Researcher: How does an antibody grip a surface where acidic and basic side chains crowd around exposed hydrophobic ones? That is the problem at this site on the histidine biosynthesis bifunctional protein HisIE from Spirochaetia.

The target, possibly a single domain, is: MQSAAESGIVPAVVQNAETGEVLILAYVNEEALNQSLEKQIAVFYSTSRKELWIKGATSGDYLDLVEIRINCEQNSLLYLVKPRAGGVCHTRDSEGHTRKSCYYRKLTETGLSPVTSGPLPWHDNSK

The starting Fv is: VH: EVQLQQFGAELVKPGASVKISCKASGYTFTKYDIDWVKQSHGKSLEWIGDISPYSGLKVYNQKFKGKATLTVDKSSSTAYMELRSLTSEDTAIYYCARTRLRRMSHWGQGTSVTVSS VL: DIVMTQSPSSLSVSAGEKVTMSCKSSQSLYLTTSQKNQAAWYQQKPGQPPKLLISGASTRNSGVPDRFTGSGSGTDFTLTISSVQAEDLAVYYCQNAKLIPWTFGAGTKLELK

Predicted structure:
């Protein structure tokens, strides 16, 4: 928890504000948060590249910011967003499109298998 | 007093590039974004994009991607916009503005770019 | 892109009159993170850059006279000048400050008779 204050980086869960789908876990430093509020799009911090990044910077398919929430210990964020188009995840499905969510596989006792239900196994996301 | 200094006029030929400057003074340059706005004669204002002098982060209006390139020089507190492959449609006044939380509170006087053959 | 539609395109009034101009957005400008409708109004006098008058639909920028009032919510916004003065002759632009690109209306030109 408090190691994030020393590094200045916190995790951010990104959730589709319309469908409730959790899309990706990303990281946010102070400047990424400031720019997210400034531009009203999701801005993240890449820990591996040590730079800010924006989904949709080339295509224009931003994650429009609806609301940012903070957890009780103030060491993680919830970004509620509206994706304009395209997927959030860097990986691509069999048709070459970026995946809507990075959580496209479930962990089972025998390994990884595809998620074939909607974002919640008891709900139909198409409603 | 916050000032954004832009210089006068640029007359350029089609196909060329132009680089417009916006020199900031009277505040801490890295604490505010610089936005760029185009105004063609007889038309409204168009937001081109912005740049954070602190992080170097740039966000462009999709209409101007490939046309405009935004940069900053922190040592001189100056923001730049380069327009490439100029056509007559690029003839306009180009403003820079200091911005925080989407409030463009201070504007330069504009640089008039005229593209003529 | 959010389209900002202003009406009327021009107004001609006498000094001291009250004027009202309209701006409609193609979608709601309410923003949860600010708890405000993110509409802005700018004044542009001939030969000058735009000047910020109103942000958050109704908040006057520092130094803006109180005769300028912004109001509205959702998709419908109004700028009112309670008693027009000669120095108010300008074009007035509304702006979307909710979603990029930050789009502007076509403007309402205010003239004195």
């Amino acid at each position: 928890m408090q190691s994030a204050a020393e590094s200045g980086i916190v995790p951010a869960v990104v959730q589709n504000a319309e469908t409730g789908e959790v899309l990706i876990l990303a990281y946010v430093n102070e400047e990424a948060l400031n720019q997210s509020l400034e531009k009203q799009i999701a801005v993240f911090y890449s820990t591996s590249r040590k730079e800010l990044w924006i989904k949709g910077a080339t295509s224009g398919d931003y994650l429009d910011l609806v609301e940012i929430r903070i957890n009780c210990e103030q060491n993680s964020l919830l970004y509620l967003v509206k994706p304009r188009a395209g997927g959030v995840c860097h990986t691509r499905d069999s048709e070459g499109h970026t995946r809507k969510s990075c959580y496209y596989r479930k962990l089972t006792e025998t390994g990884l298998s595809p998620v074939t239900s909607g974002p919640l196994p008891w709900h139909d996301n198409s409603k | 007093e916050v000032q954004l200094q832009q210089f006068g006029a640029e007359l350029v030929k089609p196909g060329a590039s132009v680089k417009i400057s916006c020199k900031a003074s009277g505040y801490t340059f890295t604490k505010y974004d610089i936005d760029w706005v185009k105004q063609s004669h007889g038309k409204s204002l168009e937001w081109i994009g912005d740049i954070s002098p602190y992080s170097g982060l740039k966000v462009y209006n999709q209409k101007f991607k490939g046309k405009a390139t935004l940069t900053v020089d922190k040592s001189s507190s100056t923001a730049y916009m380069e327009l490439r492959s100029l056509t007559s449609e690029d003839t306009a006044i180009y403003y820079c503005a200091r911005t925080r939380l989407r409030r463009m509170s201070h504007w330069g006087q504009g640089t008039s770019v005229t593209v003529s053959s | 892109d959010i389209v900002m539609t202003q009406s009327p395109s021009s107004l001609s009034v006498s000094a001291g009159e009250k004027v009202t101009m309209s701006c409609k957005s193609s979608q709601s400008l309410y923003l949860t993170t600010s708890q405000k409708n993110q509409a802005a109004w700018y004044q542009q006098k001939p030969g000058q850059p735009p000047k910020l008058l109103i942000s958050g639909a109704s908040t006057r920028n520092s130094g803006v006279p109180d005769r300028f009032t912004g109001s509205g919510s959702g998709t419908d916004f109004t700028l009112t000048i309670s008693s027009v003065q000669a120095e108010d002759l300008a074009v007035y632009y509304c702006q979307n400050a909710k979603l990029i690109p930050w789009t502007f209306g076509a403007g309402t030109k205010l003239e004195l008779k």

Modeller: Every structure and outcome here is computed, not measured. Numbering is sequential along each chain, with H: for heavy, L: for light and no prefix for the target. Each variant is compared with the parent, the best design so far.

Researcher: Does the variant with H:R100I and H:R102Y gain or lose affinity?

Modeller: It is predicted to lose a great deal. In CDR-H3, H:R102 hydrogen-bonds to the L37 backbone and rests against Q40, while H:R100 grazes E38. The variant has no reliable pose. Removing positive charge near an acidic helix may be the cost.

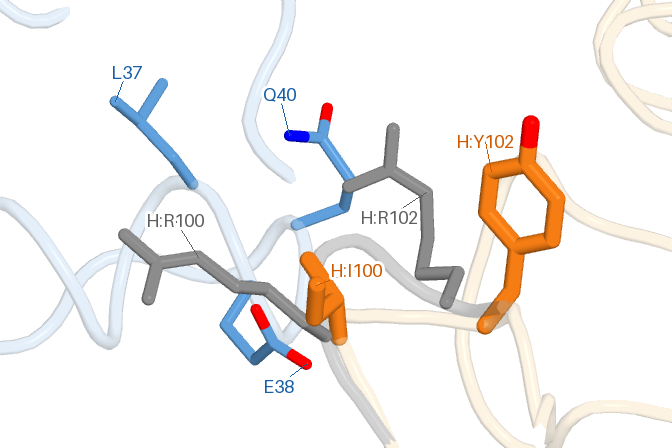
H:R102Y and H:R100I overlaid on the parent's pose near L37, E38 and Q40, with old side chains gray, new ones orange and target residues blue. Throughout, dashed lines are the polar contacts of just the one model drawn; only those that persist from model to model count as bonds in the text.

Researcher: Do H:T99A and L:L99N leave the target bound more firmly?

Modeller: No, about as firmly in the prediction, so the parent stays. Alanine gives up a marginal touch on E38. In CDR-L3, leucine lies against D64, whereas asparagine only brushes Q40, D64 and R84. Neither original contact seems essential.

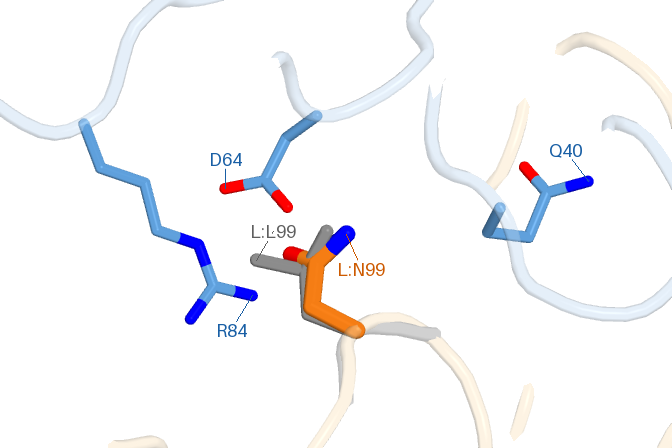
L:L99N beside Q40, D64 and R84.

Researcher: What do H:D33Y, L:L31I and L:T33G do to binding?

Modeller: They severely impair predicted binding. In CDR-H1, tyrosine trades aspartate's Q35 hydrogen bond and K39 salt bridge for packing on Q35 and E38. In CDR-L1, isoleucine still meets Q40, but glycine loses threonine's Q40 hydrogen bond and packing on L37 and E67. Either set of losses could matter.

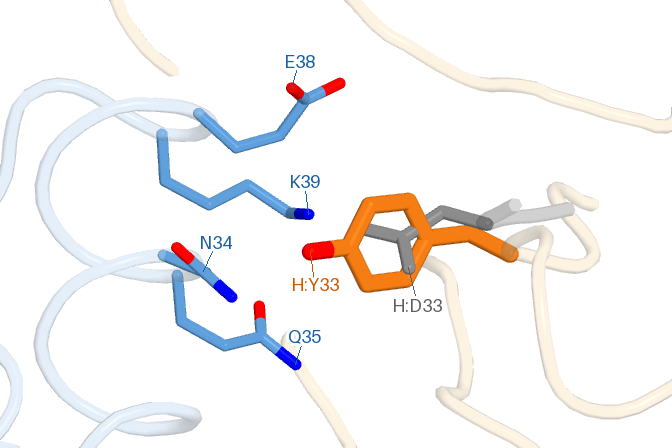
H:D33Y beside N34, Q35, E38 and K39.

Researcher: Does affinity rise or fall with H:D50L, H:L57K and L:L99A?

Modeller: Predicted affinity falls sharply, and no dependable pose emerges. Leucine cannot replace the salt bridge from H:D50 to K39, and lysine puts charge where H:L57 covers hydrophobic V43, L52 and I54. Both CDR-H2 mutations are plausible causes; alanine also shortens the side chain facing D64.

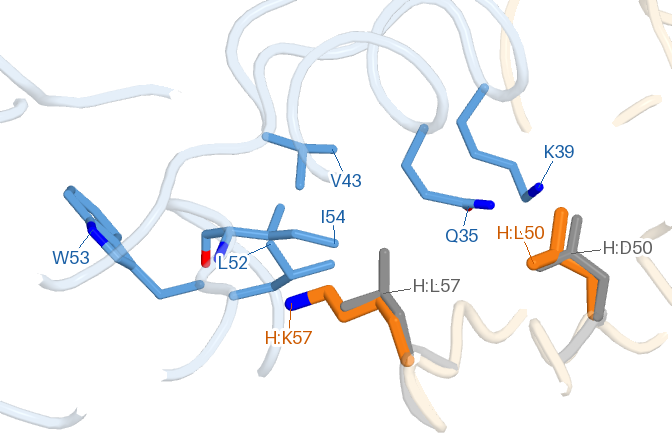
H:L57K and H:D50L overlaid on the parent's pose near Q35, K39, V43, L52, W53 and I54.

Researcher: Is the target held more firmly with H:L57Y, H:R100S and L:I100L?

Modeller: No, far less firmly in the model. Tyrosine keeps L52 and I54 but loses Q35 and V43, perhaps fitting the patch less well. Serine still skims E38, without arginine's charge. L:L100 preserves isoleucine's packing on I41 and Y62 and its backbone hydrogen bond to R84.

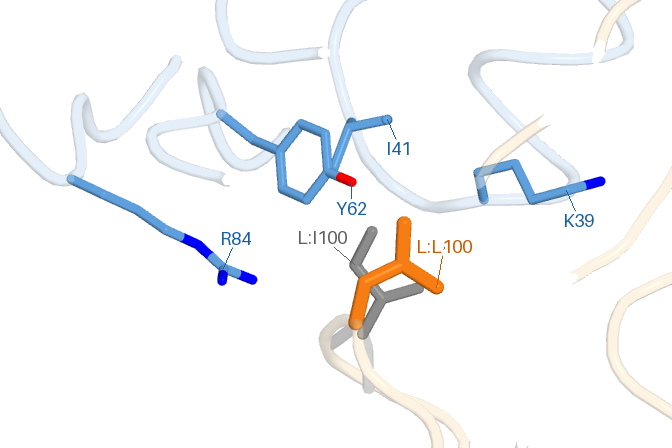
L:I100L beside K39, I41, Y62 and R84.

Researcher: How do H:D33N, L:T32R and L:L99K affect binding?

Modeller: They enhance predicted binding, and this variant becomes the parent. Asparagine keeps the Q35 hydrogen bond, giving up the K39 salt bridge but also the like charge beside E38. L:R32 turns a faint contact into packing on V66 and a salt bridge with E67. L:K99 pairs with D64, despite positive R84 nearby. Better charge matching is a likely reason, though the credit cannot be divided.

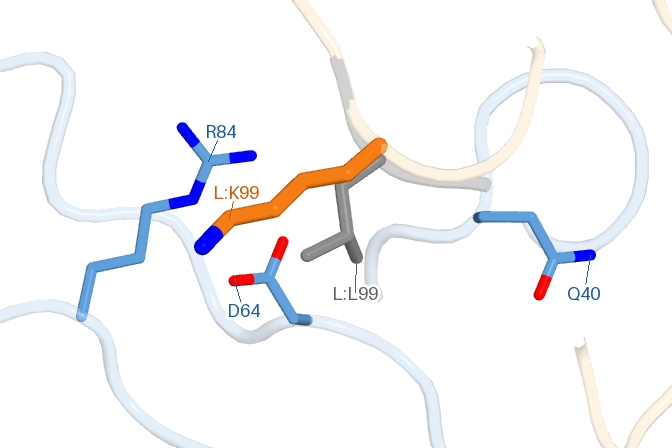
L:L99K beside Q40, D64 and R84.

Researcher: Do H:S52D, H:R102K and L:L31R gain or lose affinity?

Modeller: A large loss is predicted. Aspartate replaces serine's hydrogen bond to E31 with probable repulsion, and neighbouring H:S55 lets go of E31 too. Lysine keeps the backbone bond to E38 but loses arginine's hold on L37 and Q40. L:R31 gains a hydrogen bond to Q40, while L:T33 loses its own.

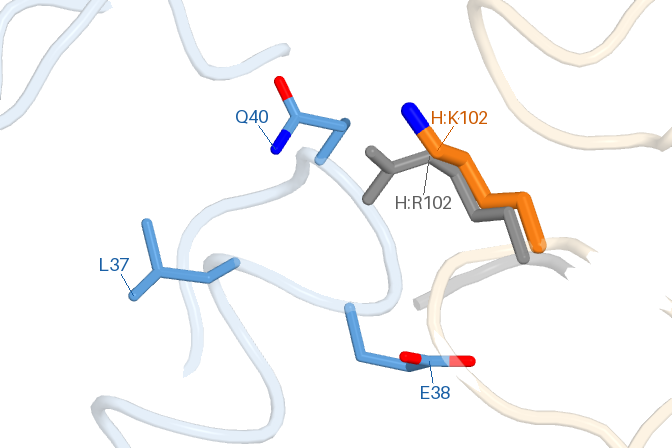
H:R102K beside L37, E38 and Q40.

Researcher: Would L:R32I and L:I100Q make the grip firmer?

Modeller: No, the predicted grip is much weaker, with the pose uncertain. Isoleucine cannot pair with E67 as arginine does, and glutamine brings a polar amide to a position facing I41 and Y62. Either could contribute.

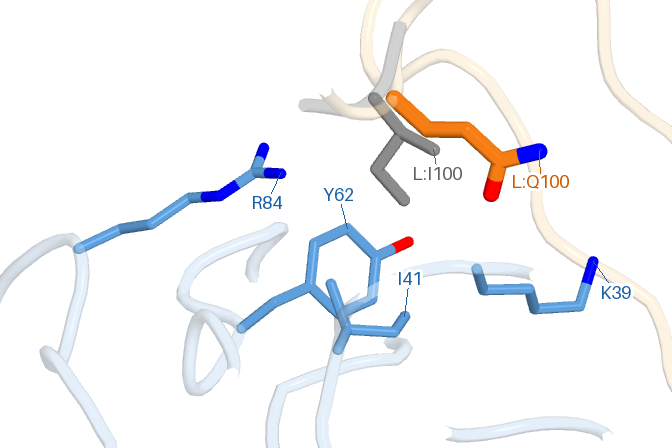
L:I100Q beside K39, I41, Y62 and R84.

Researcher: What happens to binding with H:N33E and L:K99L?

Modeller: It is impaired in the prediction. Glutamate keeps the Q35 hydrogen bond and forms a salt bridge with K39, but presses against acidic E38. Leucine still touches D64 without pairing with its charge. H:S52 and H:S55 also lose their hydrogen bonds to E31, so the new salt bridge apparently does not cover the losses.

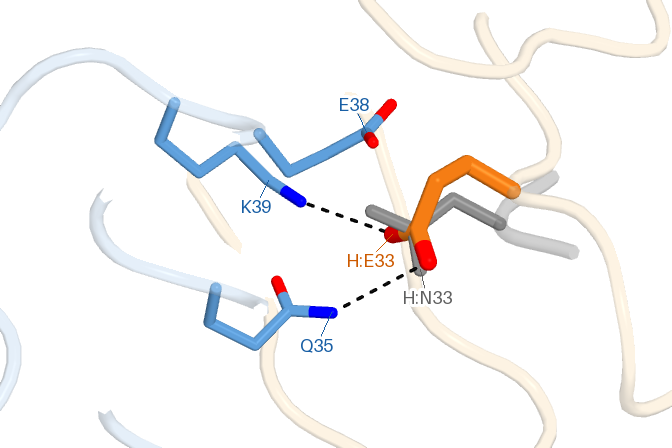
H:N33E beside Q35, E38 and K39.

Researcher: Is affinity gained or lost with H:N33I, H:R100I and L:R32Q?

Modeller: Much is predicted to be lost, and the pose is unreliable. Isoleucine's side chain cannot reproduce the hydrogen bond from H:N33 to Q35, and the other mutations remove positive charges near E38 and E67.

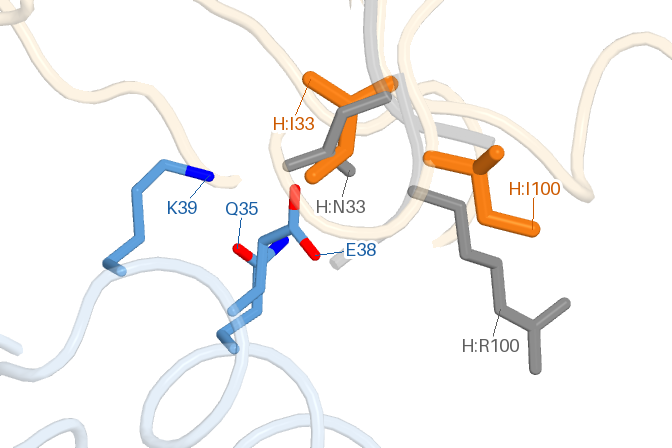
H:N33I and H:R100I beside Q35, E38 and K39.

Researcher: Is the target bound more firmly with L:L31K and L:W102F?

Modeller: No, much less firmly by prediction. Lysine keeps leucine's Q40 packing and adds hydrogen bonds to Q40 and the L65 backbone. Phenylalanine retains tryptophan's K39 contact and reaches Q40. However, H:R102 releases L37 and L:I100 leaves Y62. The smaller ring may unsettle neighbouring loops, but the contacts do not fully explain the drop.

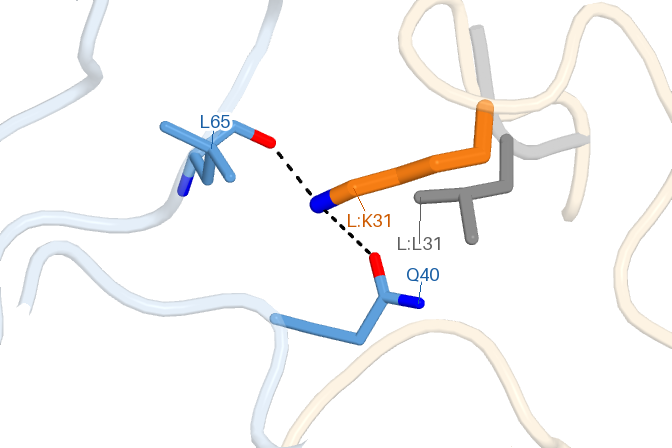
L:L31K beside Q40 and L65.

Researcher: What effect do H:P53G and H:Y54K have on binding?

Modeller: Predicted binding is enhanced, making this the new parent. Neither proline nor glycine makes steady contact with the target. Lysine lies against E31 as tyrosine does, with no salt bridge, though its charge may suit that acidic helix. H:L57 gains packing on K39 and V43, possibly because glycine lets CDR-H2 adjust.

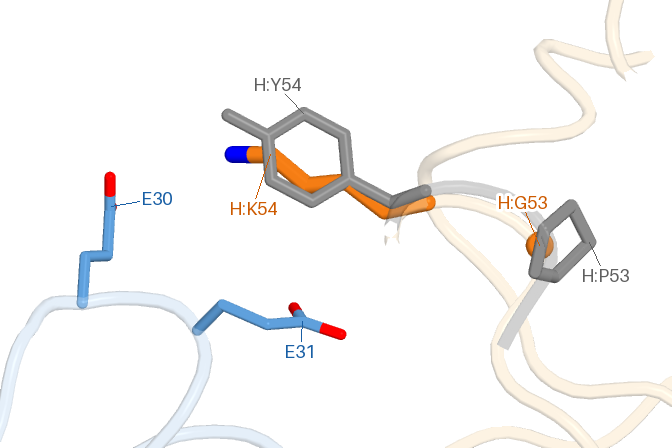
H:Y54K and H:P53G beside E30 and E31.

Researcher: Do L:L31M and L:R32S raise or lower affinity?

Modeller: Neither; predicted affinity is roughly conserved, and the parent stays. Methionine takes over leucine's Q40 contact. In this parent L:R32 packs on V66 without its earlier salt bridge, and serine offers a hydrogen bond to E67 instead, apparently a fair exchange.

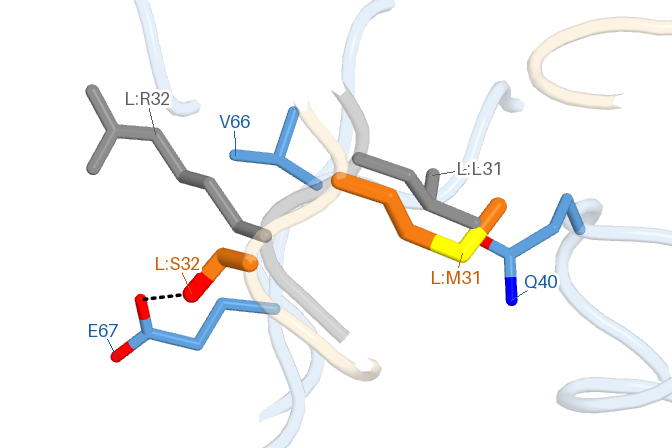
L:R32S and L:L31M beside Q40, V66 and E67.

Researcher: Do H:T99R and L:K99D tighten the hold?

Modeller: No, the modelled hold is far looser. Arginine turns threonine's slight contact with E38 into a salt bridge, but sits close to positive K39. Aspartate abandons lysine's pairing with D64 and scarcely reaches Q40 and R84. H:R102 and L:T33 also lose packing on Q40. Either new charge may be misplaced.

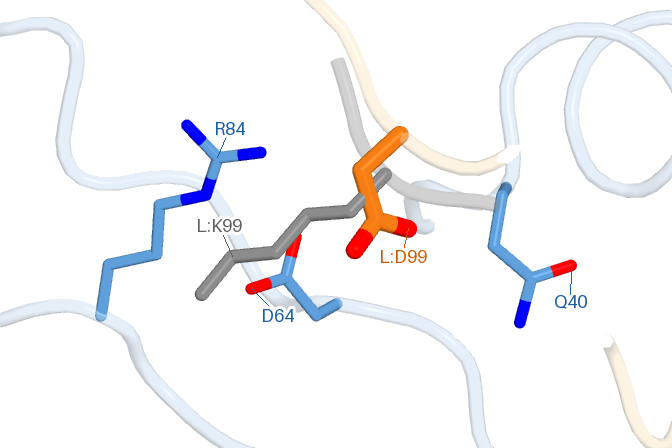
L:K99D beside Q40, D64 and R84.

Researcher: What do H:S105T, L:K36L and L:I100L do to binding?

Modeller: They leave predicted binding essentially unchanged, so the parent stays. The first two positions have no steady target contact before or after. L:L100 keeps I41 and the backbone bond to R84, exchanging Y62 for K39. The salt bridge from L:K99 to D64 disappears, suggesting it is not indispensable.

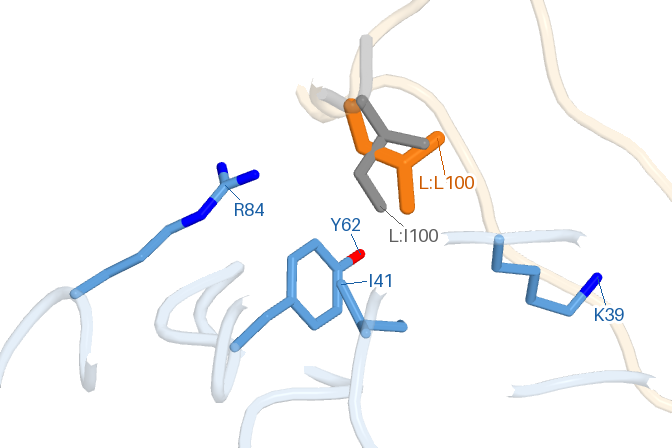
L:I100L beside K39, I41, Y62 and R84.

Researcher: Which design comes out best overall?

Modeller: The one carrying H:D33N, H:P53G, H:Y54K, L:T32R and L:L99K. It is predicted to bind better than the start, with a confidently modelled interface.

Its sequence is: VH: EVQLQQFGAELVKPGASVKISCKASGYTFTKYNIDWVKQSHGKSLEWIGDISGKSGLKVYNQKFKGKATLTVDKSSSTAYMELRSLTSEDTAIYYCARTRLRRMSHWGQGTSVTVSS VL: DIVMTQSPSSLSVSAGEKVTMSCKSSQSLYLRTSQKNQAAWYQQKPGQPPKLLISGASTRNSGVPDRFTGSGSGTDFTLTISSVQAEDLAVYYCQNAKKIPWTFGAGTKLELK

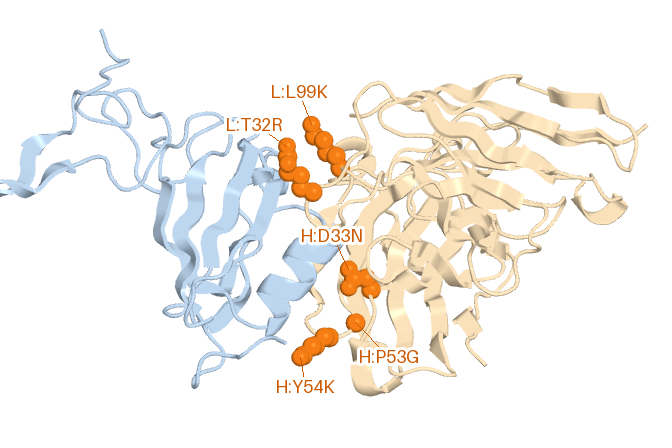
The whole final complex, with the target pale blue, the binder pale orange and side chains that differ from the start as orange spheres.

Researcher: What does this target want from a binder?

Modeller: Mutations come in groups, so rules for single positions are inferences. The predictions favor aliphatic side chains at H:57, over V43, L52 and I54, and at L:100, against I41. Around K39 they favor keeping H:D50 and L:W102, with neutral H:N33 bonding to Q35. Small hydroxyl side chains at H:52 and H:55 suit E31, as L:T33 suits Q40, where L:31 accepts leucine or methionine.

They also favor keeping H:R100 and H:R102 near E38, with lysines at H:54 and L:99 facing E31 and D64; L:32 accepts arginine or serine. Avoid acids facing E31, E38 or D64, polar groups on the hydrophobic patches, and salt bridges to E38 or K39 that risk repulsion from the other.